The medium subunit of a Desulfofundulus dehydratase poses an awkward chemical problem. The site in question mixes greasy side chains with histidine, lysine and exposed backbone, spread over strands, loops and a piece of helix. A binder has to cover the nonpolar surface without stranding polar groups away from water.

The target sequence: MSPVYARWTGERPAVVLMCPGRNVSEVLRREILLGLEEEGVPVVVQEGNGDAEELGHQAARLSPLEVGIGLDGQGKAVIHHRKLRRHQPVFTAHLNLRPEAARIVGTNAARLVKVLPFKSV

The starting design, a 64-residue helical minibinder: MRRRRSRREVFEELLKRLRRLRKKSKNPQKRRQLEFLRVILEYKSPDDEEMVRRVRRFIESFEQ

This is the structural model for those sequences.
Amino acid sequence: MSPVYARWTGERPAVVLMCPGRNVSEVLRREILLGLEEEGVPVVVQEGNGDAEELGHQAARLSPLEVGIGLDGQGKAVIHHRKLRRHQPVFTAHLNLRPEAARIVGTNAARLVKVLPFKSV
Amino acid sequence: MRRRRSRREVFEELLKRLRRLRKKSKNPQKRRQLEFLRVILEYKSPDDEEMVRRVRRFIESFEQ
Repeated sequence: MSPVYARWTGERPAVVLMCPGRNVSEVLRREILLGLEEEGVPVVVQEGNGDAEELGHQAARLSPLEVGIGLDGQGKAVIHHRKLRRHQPVFTAHLNLRPEAARIVGTNAARLVKVLPFKSV
Repeated sequence: MRRRRSRREVFEELLKRLRRLRKKSKNPQKRRQLEFLRVILEYKSPDDEEMVRRVRRFIESFEQ
């Protein structure tokens, strides 16, 4: 369902972070959220299905800011945009290999909204 | 004598600068972001002044 876009009247626009309902790292999710918070960009967490790219693309389509983040159960995170093809996310990070980059995923999603250069991982 | 550039001229200049920056960048993640901005800008009208302004600021912060 996509009423979120139609219902953003009077509500603060937000990036959407989409994760599976289970088997997702709470630590990685929290770090991503902190990255967005530090940049001052609102975020809403939603449950979804699929790998990180599918999650991120679905999230971007729900987001009034057209930016979504997918974090899957294998620790892969992507930043996606509504206008991109599903398999072509803007940013990809393998947080199972580099968990310290989780904060940067959130930061870079915010920077995508602000049209600022990404921070390096 | 100063001539005010049209919105279309500014728009095309920004697209050219984005392509140039992408060619020079070696960081894959930055290259992807630059390609993304080009794609988004091409969907917009030159009259979308807010998007144009944000892209110009991005380019300026990147080029110094």

The binder meets the site with its second and third helices. Every residue mentioned with a number above 64 belongs to the target. At each step, a script makes one or more swaps in the current lead, the best design so far. All structures, and all gains, losses and ties, are computed estimates rather than measurements.

## Step 1: F58I

F58, on the binder's third helix, rests against the target loop of V115, L116 and P117. It would seem that F58I leaves predicted affinity far lower. The variant has no dependable docked arrangement to inspect, but a compact, branched isoleucine plausibly cannot cover the loop as a flat ring does.

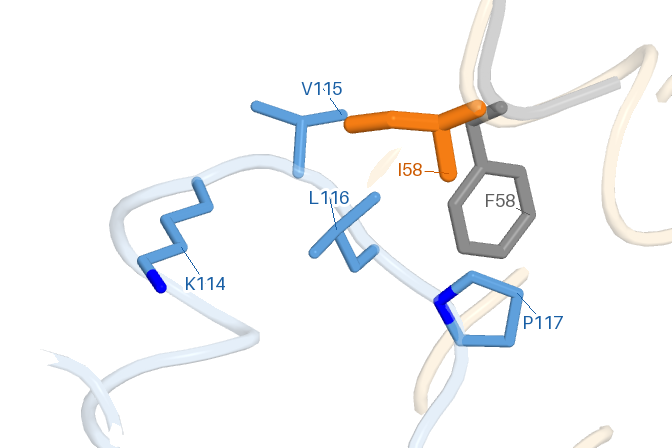
F58I laid onto the earlier design's pose, with the old side chain gray, the new one orange and target residues K114 to P117 blue. Throughout, dashed lines are the polar contacts of just the one model drawn; a bond that most other predictions lack is treated as absent in the text.

## Step 2: F36L

F36, on the second helix, sits among the target's H81, L84, V90 and L112. Status of F36L: predicted affinity improves over the current lead, and the swap is carried forward. Leucine reaches the same residues, although the binder's I40 loses touch with K83. The smaller side chain may fit this hollow more comfortably.

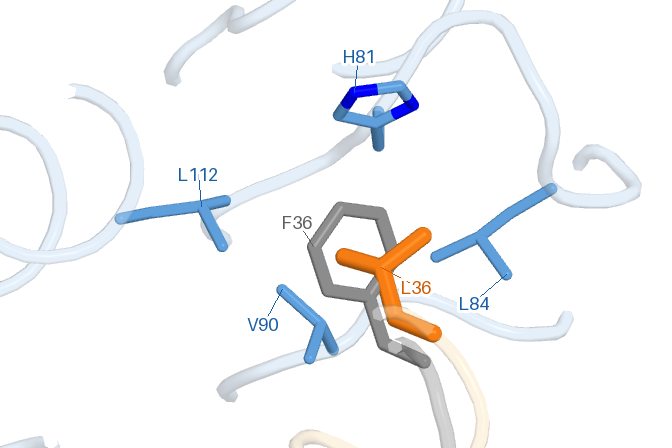
F36L among target residues H81, L84, V90 and L112.

## Step 3: Q29Y+Q33V

Here Q29Y+Q33V is examined, both on the second helix. Q29 leans on the target's F91, while Q33 hydrogen-bonds to the backbone of L116 and F118 and lies against P117 and F118. Modelled binding is greatly diminished, and no convincing complex forms. Valine's side chain cannot make those hydrogen bonds, a likely cost, though the tyrosine may share the blame.

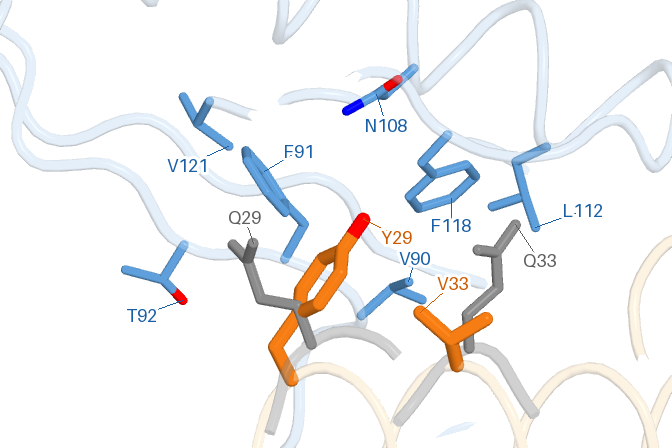
Q29Y+Q33V with target residues including V90, F91, T92 and F118.

## Step 4: L36M

L36M replaces the leucine nestled among H81, L84, V90 and L112. The swap appears to leave computed affinity much lower, with the binder's placement uncertain. Methionine is similarly greasy but unbranched and more flexible, which suggests that this hollow selects for shape as well as hydrophobicity.

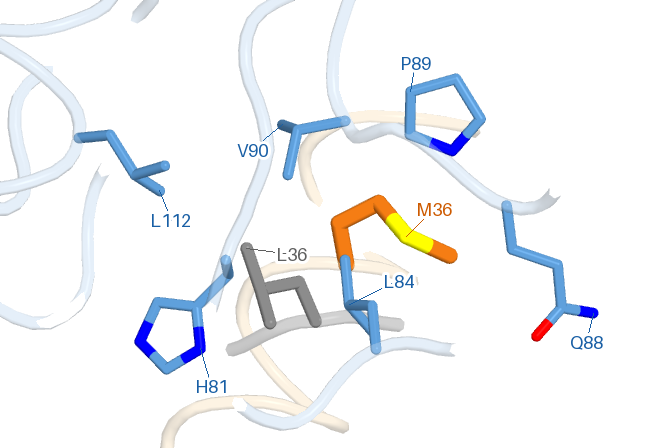
L36M with target residues including H81, L84, V90 and L112.

## Step 5: E35A

E35 lies on the second helix and makes no lasting contact with the target. Status of E35A: expected affinity rises, making this the current lead. Alanine makes no lasting contact either, so the contacts do not explain the gain. Its strong preference for helices might steady the segment that carries L36.

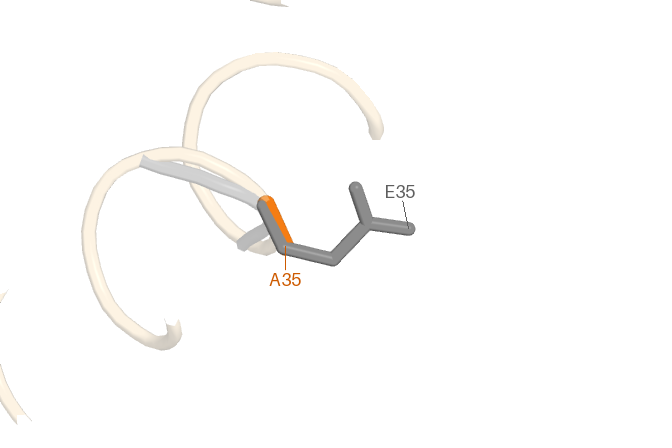
E35A, with no target residue close enough to draw.

## Step 6: R32E

Here the swap is R32E, reversing the charge of a second-helix residue that lies against the target's V90. Predicted binding is diminished. Glutamate only grazes V90, so the cost may come from poorer nonpolar contact, or from bringing a carboxylate close to a greasy patch.

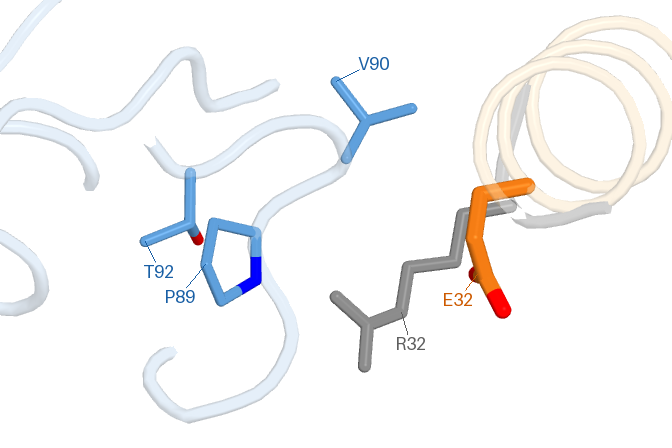
R32E beside target residues P89, V90 and T92.

## Step 7: Q33N

Q33N shortens the glutamine that bonds to the backbone of L116 and F118, while keeping its amide. It would seem to leave modelled affinity far lower, and no reliable pose emerges. Hydrogen bonds are sensitive to distance and angle, so an amide held one carbon closer to the helix probably falls short.

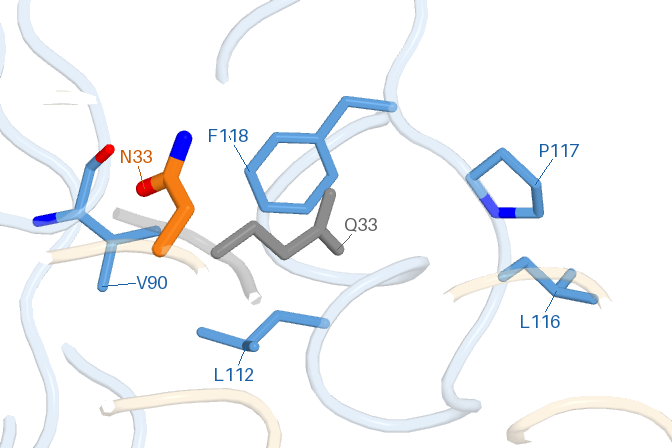
Q33N with target residues V90, L112, L116, P117 and F118.

## Step 8: F58L

F58L puts leucine in place of the ring covering V115, L116 and P117. Its status: predicted affinity falls far below the current lead's. Leucine still touches the same residues, so the list of partners does not explain the drop. Taken with F58I, it hints that the breadth of an aromatic face matters here.

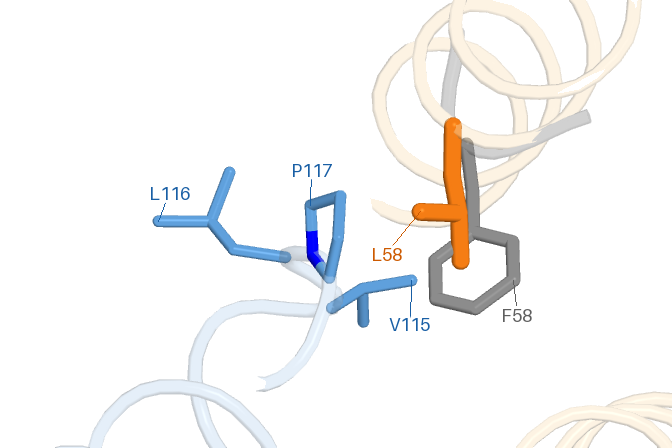
F58L against target residues V115, L116 and P117.

## Step 9: Q29V+Q33N+L37R

Here Q29V+Q33N+L37R is examined. In the current lead, Q29 touches F91 and bonds to the backbone of T92, Q33 holds the backbone of L116 and F118, and L37, a turn further along, meets V115. Computed binding is sharply reduced, with no trustworthy docking. Q33N was very costly alone, so little can be concluded about the other swaps.

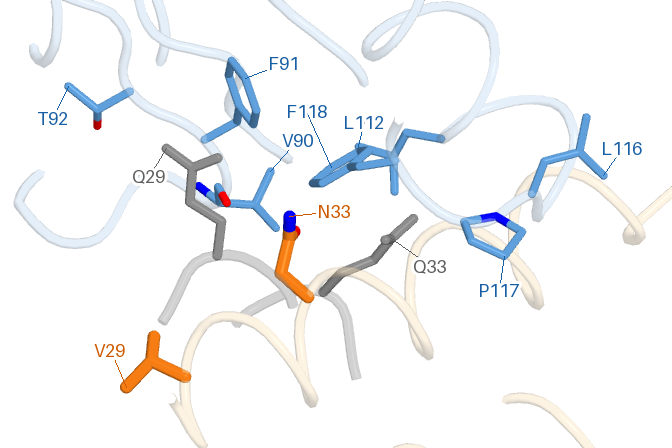
Q29V and Q33N laid onto the earlier design's pose, near target residues including F91, T92, L116 and F118.

## Step 10: L36I

L36I trades the leucine touching H81, L84, V90 and L112 for its isomer. This appears to leave predicted affinity much lower. Isoleucine keeps only L84 and V90, and the binder shifts: Q29 loses F91 and its bond to T92, and R32 leaves V90. Leucine and phenylalanine both branch one carbon further from the backbone than isoleucine does, which may be what this hollow accommodates.

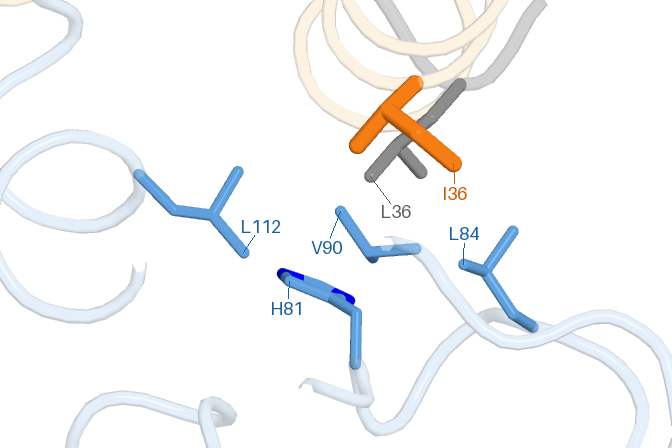
L36I with target residues H81, L84, V90 and L112.

## Step 11: R32F+L36M

The binder's R32 lies on V90, and L36 fills the neighboring hollow. Status of R32F+L36M: expected affinity drops steeply, and the binder finds no well-defined position. The methionine could account for that by itself, as in step 4, leaving the effect of a ring at position 32 unknown.

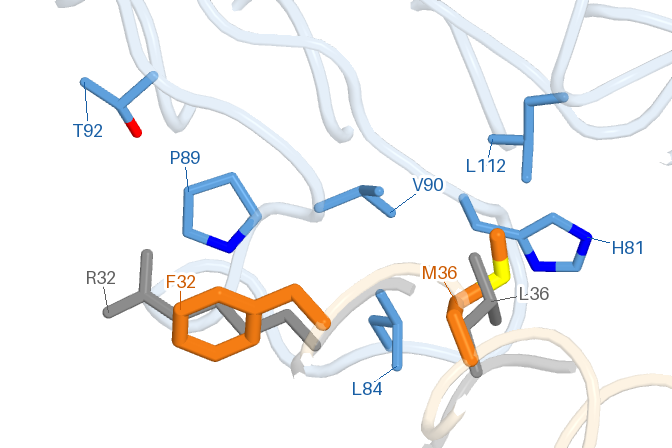
R32F+L36M with target residues including H81, L84, P89, V90 and L112.

## Step 12: R17E+Q29H

Here the pair is R17E+Q29H. R17, on the first helix, has no stable target contact, while Q29 touches F91 and bonds to the backbone of T92. Modelled binding is enhanced, and both swaps join the current lead.

Histidine preserves both of glutamine's interactions, E17 stays out of steady contact, and the binder's S61 now reaches P117. A ring that can also hydrogen-bond may suit the spot beside F91, and less positive charge may suit a site bearing lysines, but neither swap is tested alone.

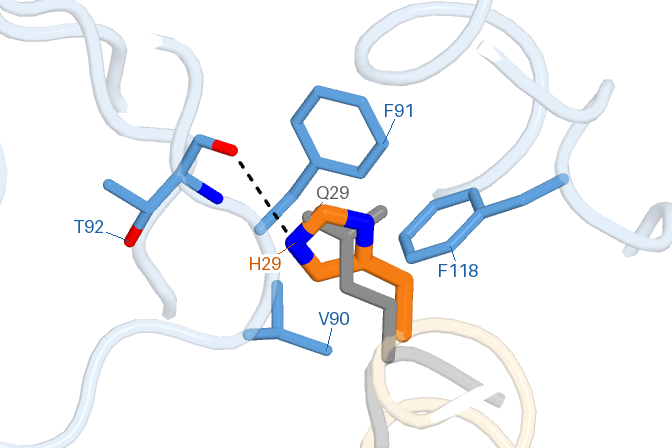
Q29H beside target residues V90, F91, T92 and F118.

## Step 13: R38Y

R38 sits on the second helix without consistently touching the target. It would seem that R38Y leaves predicted affinity about where it was, and the current lead keeps its arginine. Tyrosine finds no steady partner either, as might be expected of a position outside the interface.

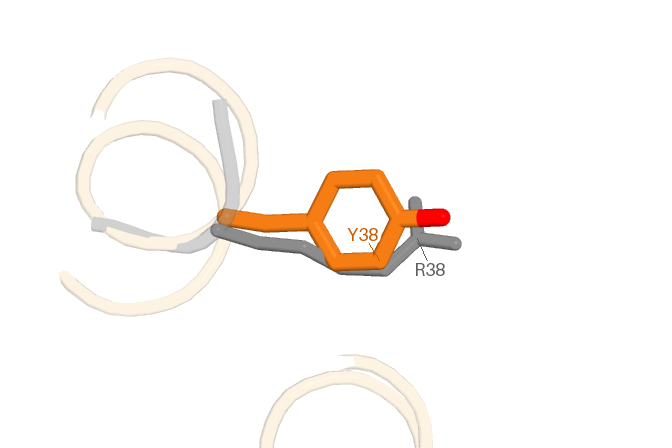
R38Y, with no target residue near enough to be shown.

## Step 14: Q33L

Q33L removes the amide that bonds to L116 and F118 but keeps similar bulk. Its status: computed affinity is greatly diminished, and no credible bound arrangement remains. Leucine would cover those backbone groups without replacing their hydrogen bonds, so filling the space is probably not enough.

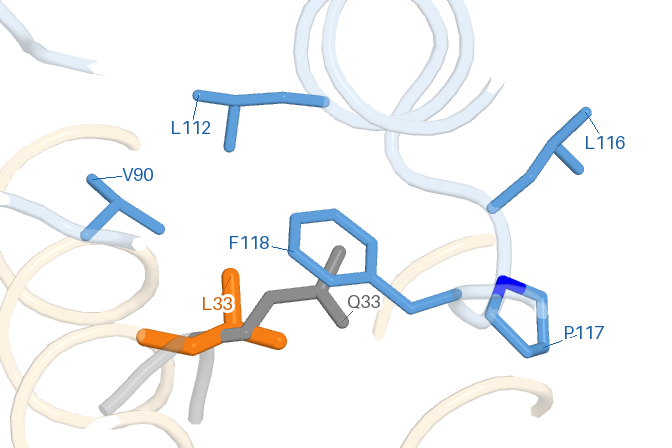
Q33L with target residues V90, L112, L116, P117 and F118.

## Step 15: Q33L+L36I+F58Y

Here Q33L+L36I+F58Y is examined, altering the backbone-bonding glutamine, the leucine in the hollow and the ring over V115 to P117. Predicted binding is much weaker, and the pose is unresolved. Q33L and L36I each did great harm alone, so this says little about tyrosine at position 58.

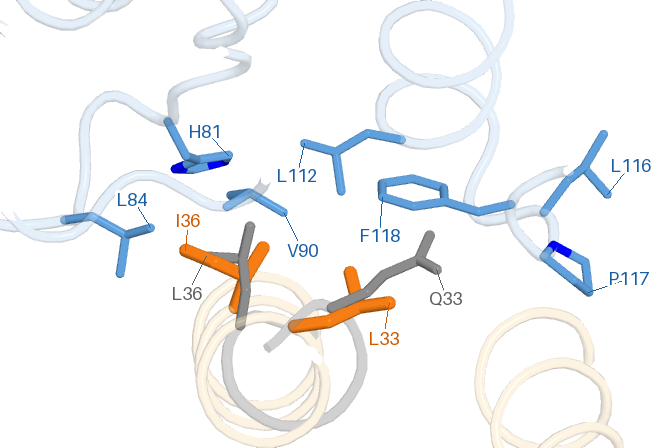
Q33L and L36I with target residues including H81, L84, V90, L116 and F118.

## Step 16: R32A+V39E+S61L

On the second helix, R32 contacts V90 and V39 just brushes K83; on the third, S61 meets P117. R32A+V39E+S61L appears to leave modelled affinity higher, and all three swaps are carried forward.

Alanine still touches V90, suggesting that arginine's length and charge are dispensable. E39 now rests against K83, where opposite charges may help, and L61 offers P117 a greasier partner. Any of these could contribute, and the credit cannot be divided.

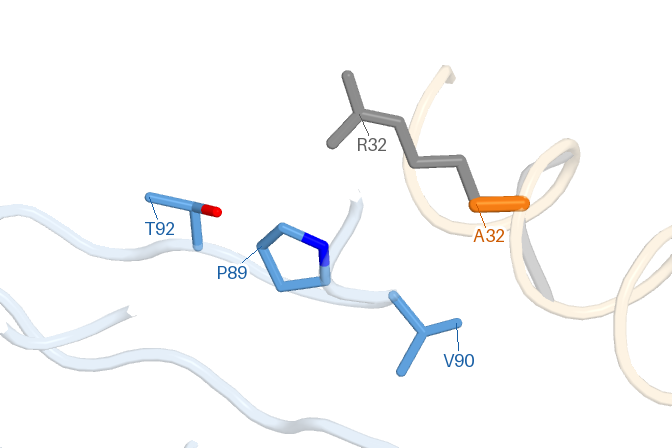
R32A beside target residues P89, V90 and T92.

## Step 17: Q33A+F62L

Q33 still bonds to the backbone of L116 and F118, and F62, on the third helix, lies against P117. Status of Q33A+F62L: predicted affinity is far below the current lead's, with no clear binding position. Losing the glutamine's hydrogen bonds is the likeliest cause, given steps 7 and 14, though F62L may add to it.

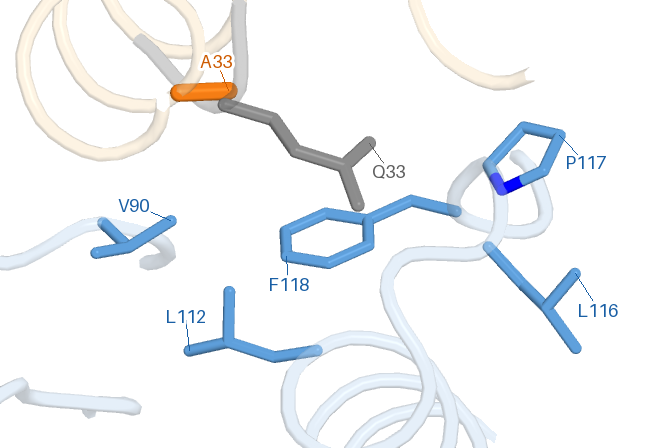
Q33A with target residues V90, L112, L116, P117 and F118.

## What this target wants

The best design is the one from step 16, carrying R17E+Q29H+R32A+E35A+F36L+V39E+S61L. It is predicted to bind far better than the start, through a confidently modelled interface.

Its sequence: MRRRRSRREVFEELLKELRRLRKKSKNPHKRAQLALLREILEYKSPDDEEMVRRVRRFIELFEQ

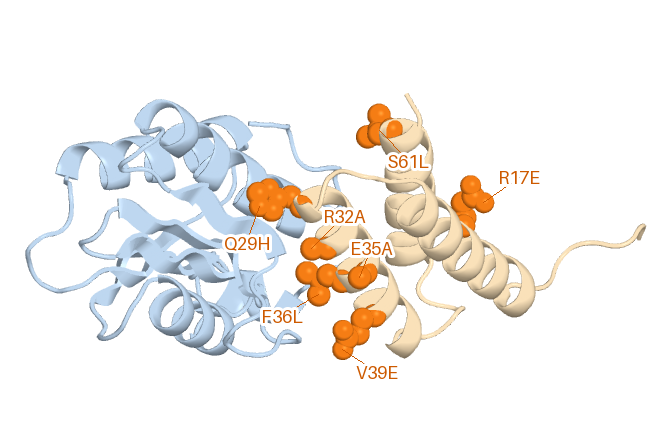
The final complex, with the target pale blue, the binder pale orange and side chains that differ from the start as orange spheres.

The predictions favor three anchors on the binder. Position 33 wants glutamine, whose amide reaches the backbone of the target's L116 and F118. Position 36 does best with leucine among H81, L84, V90 and L112, with phenylalanine second. Position 58 wants phenylalanine across V115, L116 and P117.

Around these, the favored design has histidine at 29 against F91 and T92, alanine at 32 on V90, glutamate at 39 beside K83 and leucine at 61 on P117, though each arrived with other swaps. L37, I40, R54 and F62 complete the interface but are never varied alone. Alanine at 35 helps without any steady contact.

The predictions argue against shorter or nonpolar side chains at 33, methionine or isoleucine at 36, leucine or isoleucine at 58, and glutamate at 32. At the anchors, even a swap that looks conservative can carry a large predicted cost, so length and branching deserve as much attention as chemical class.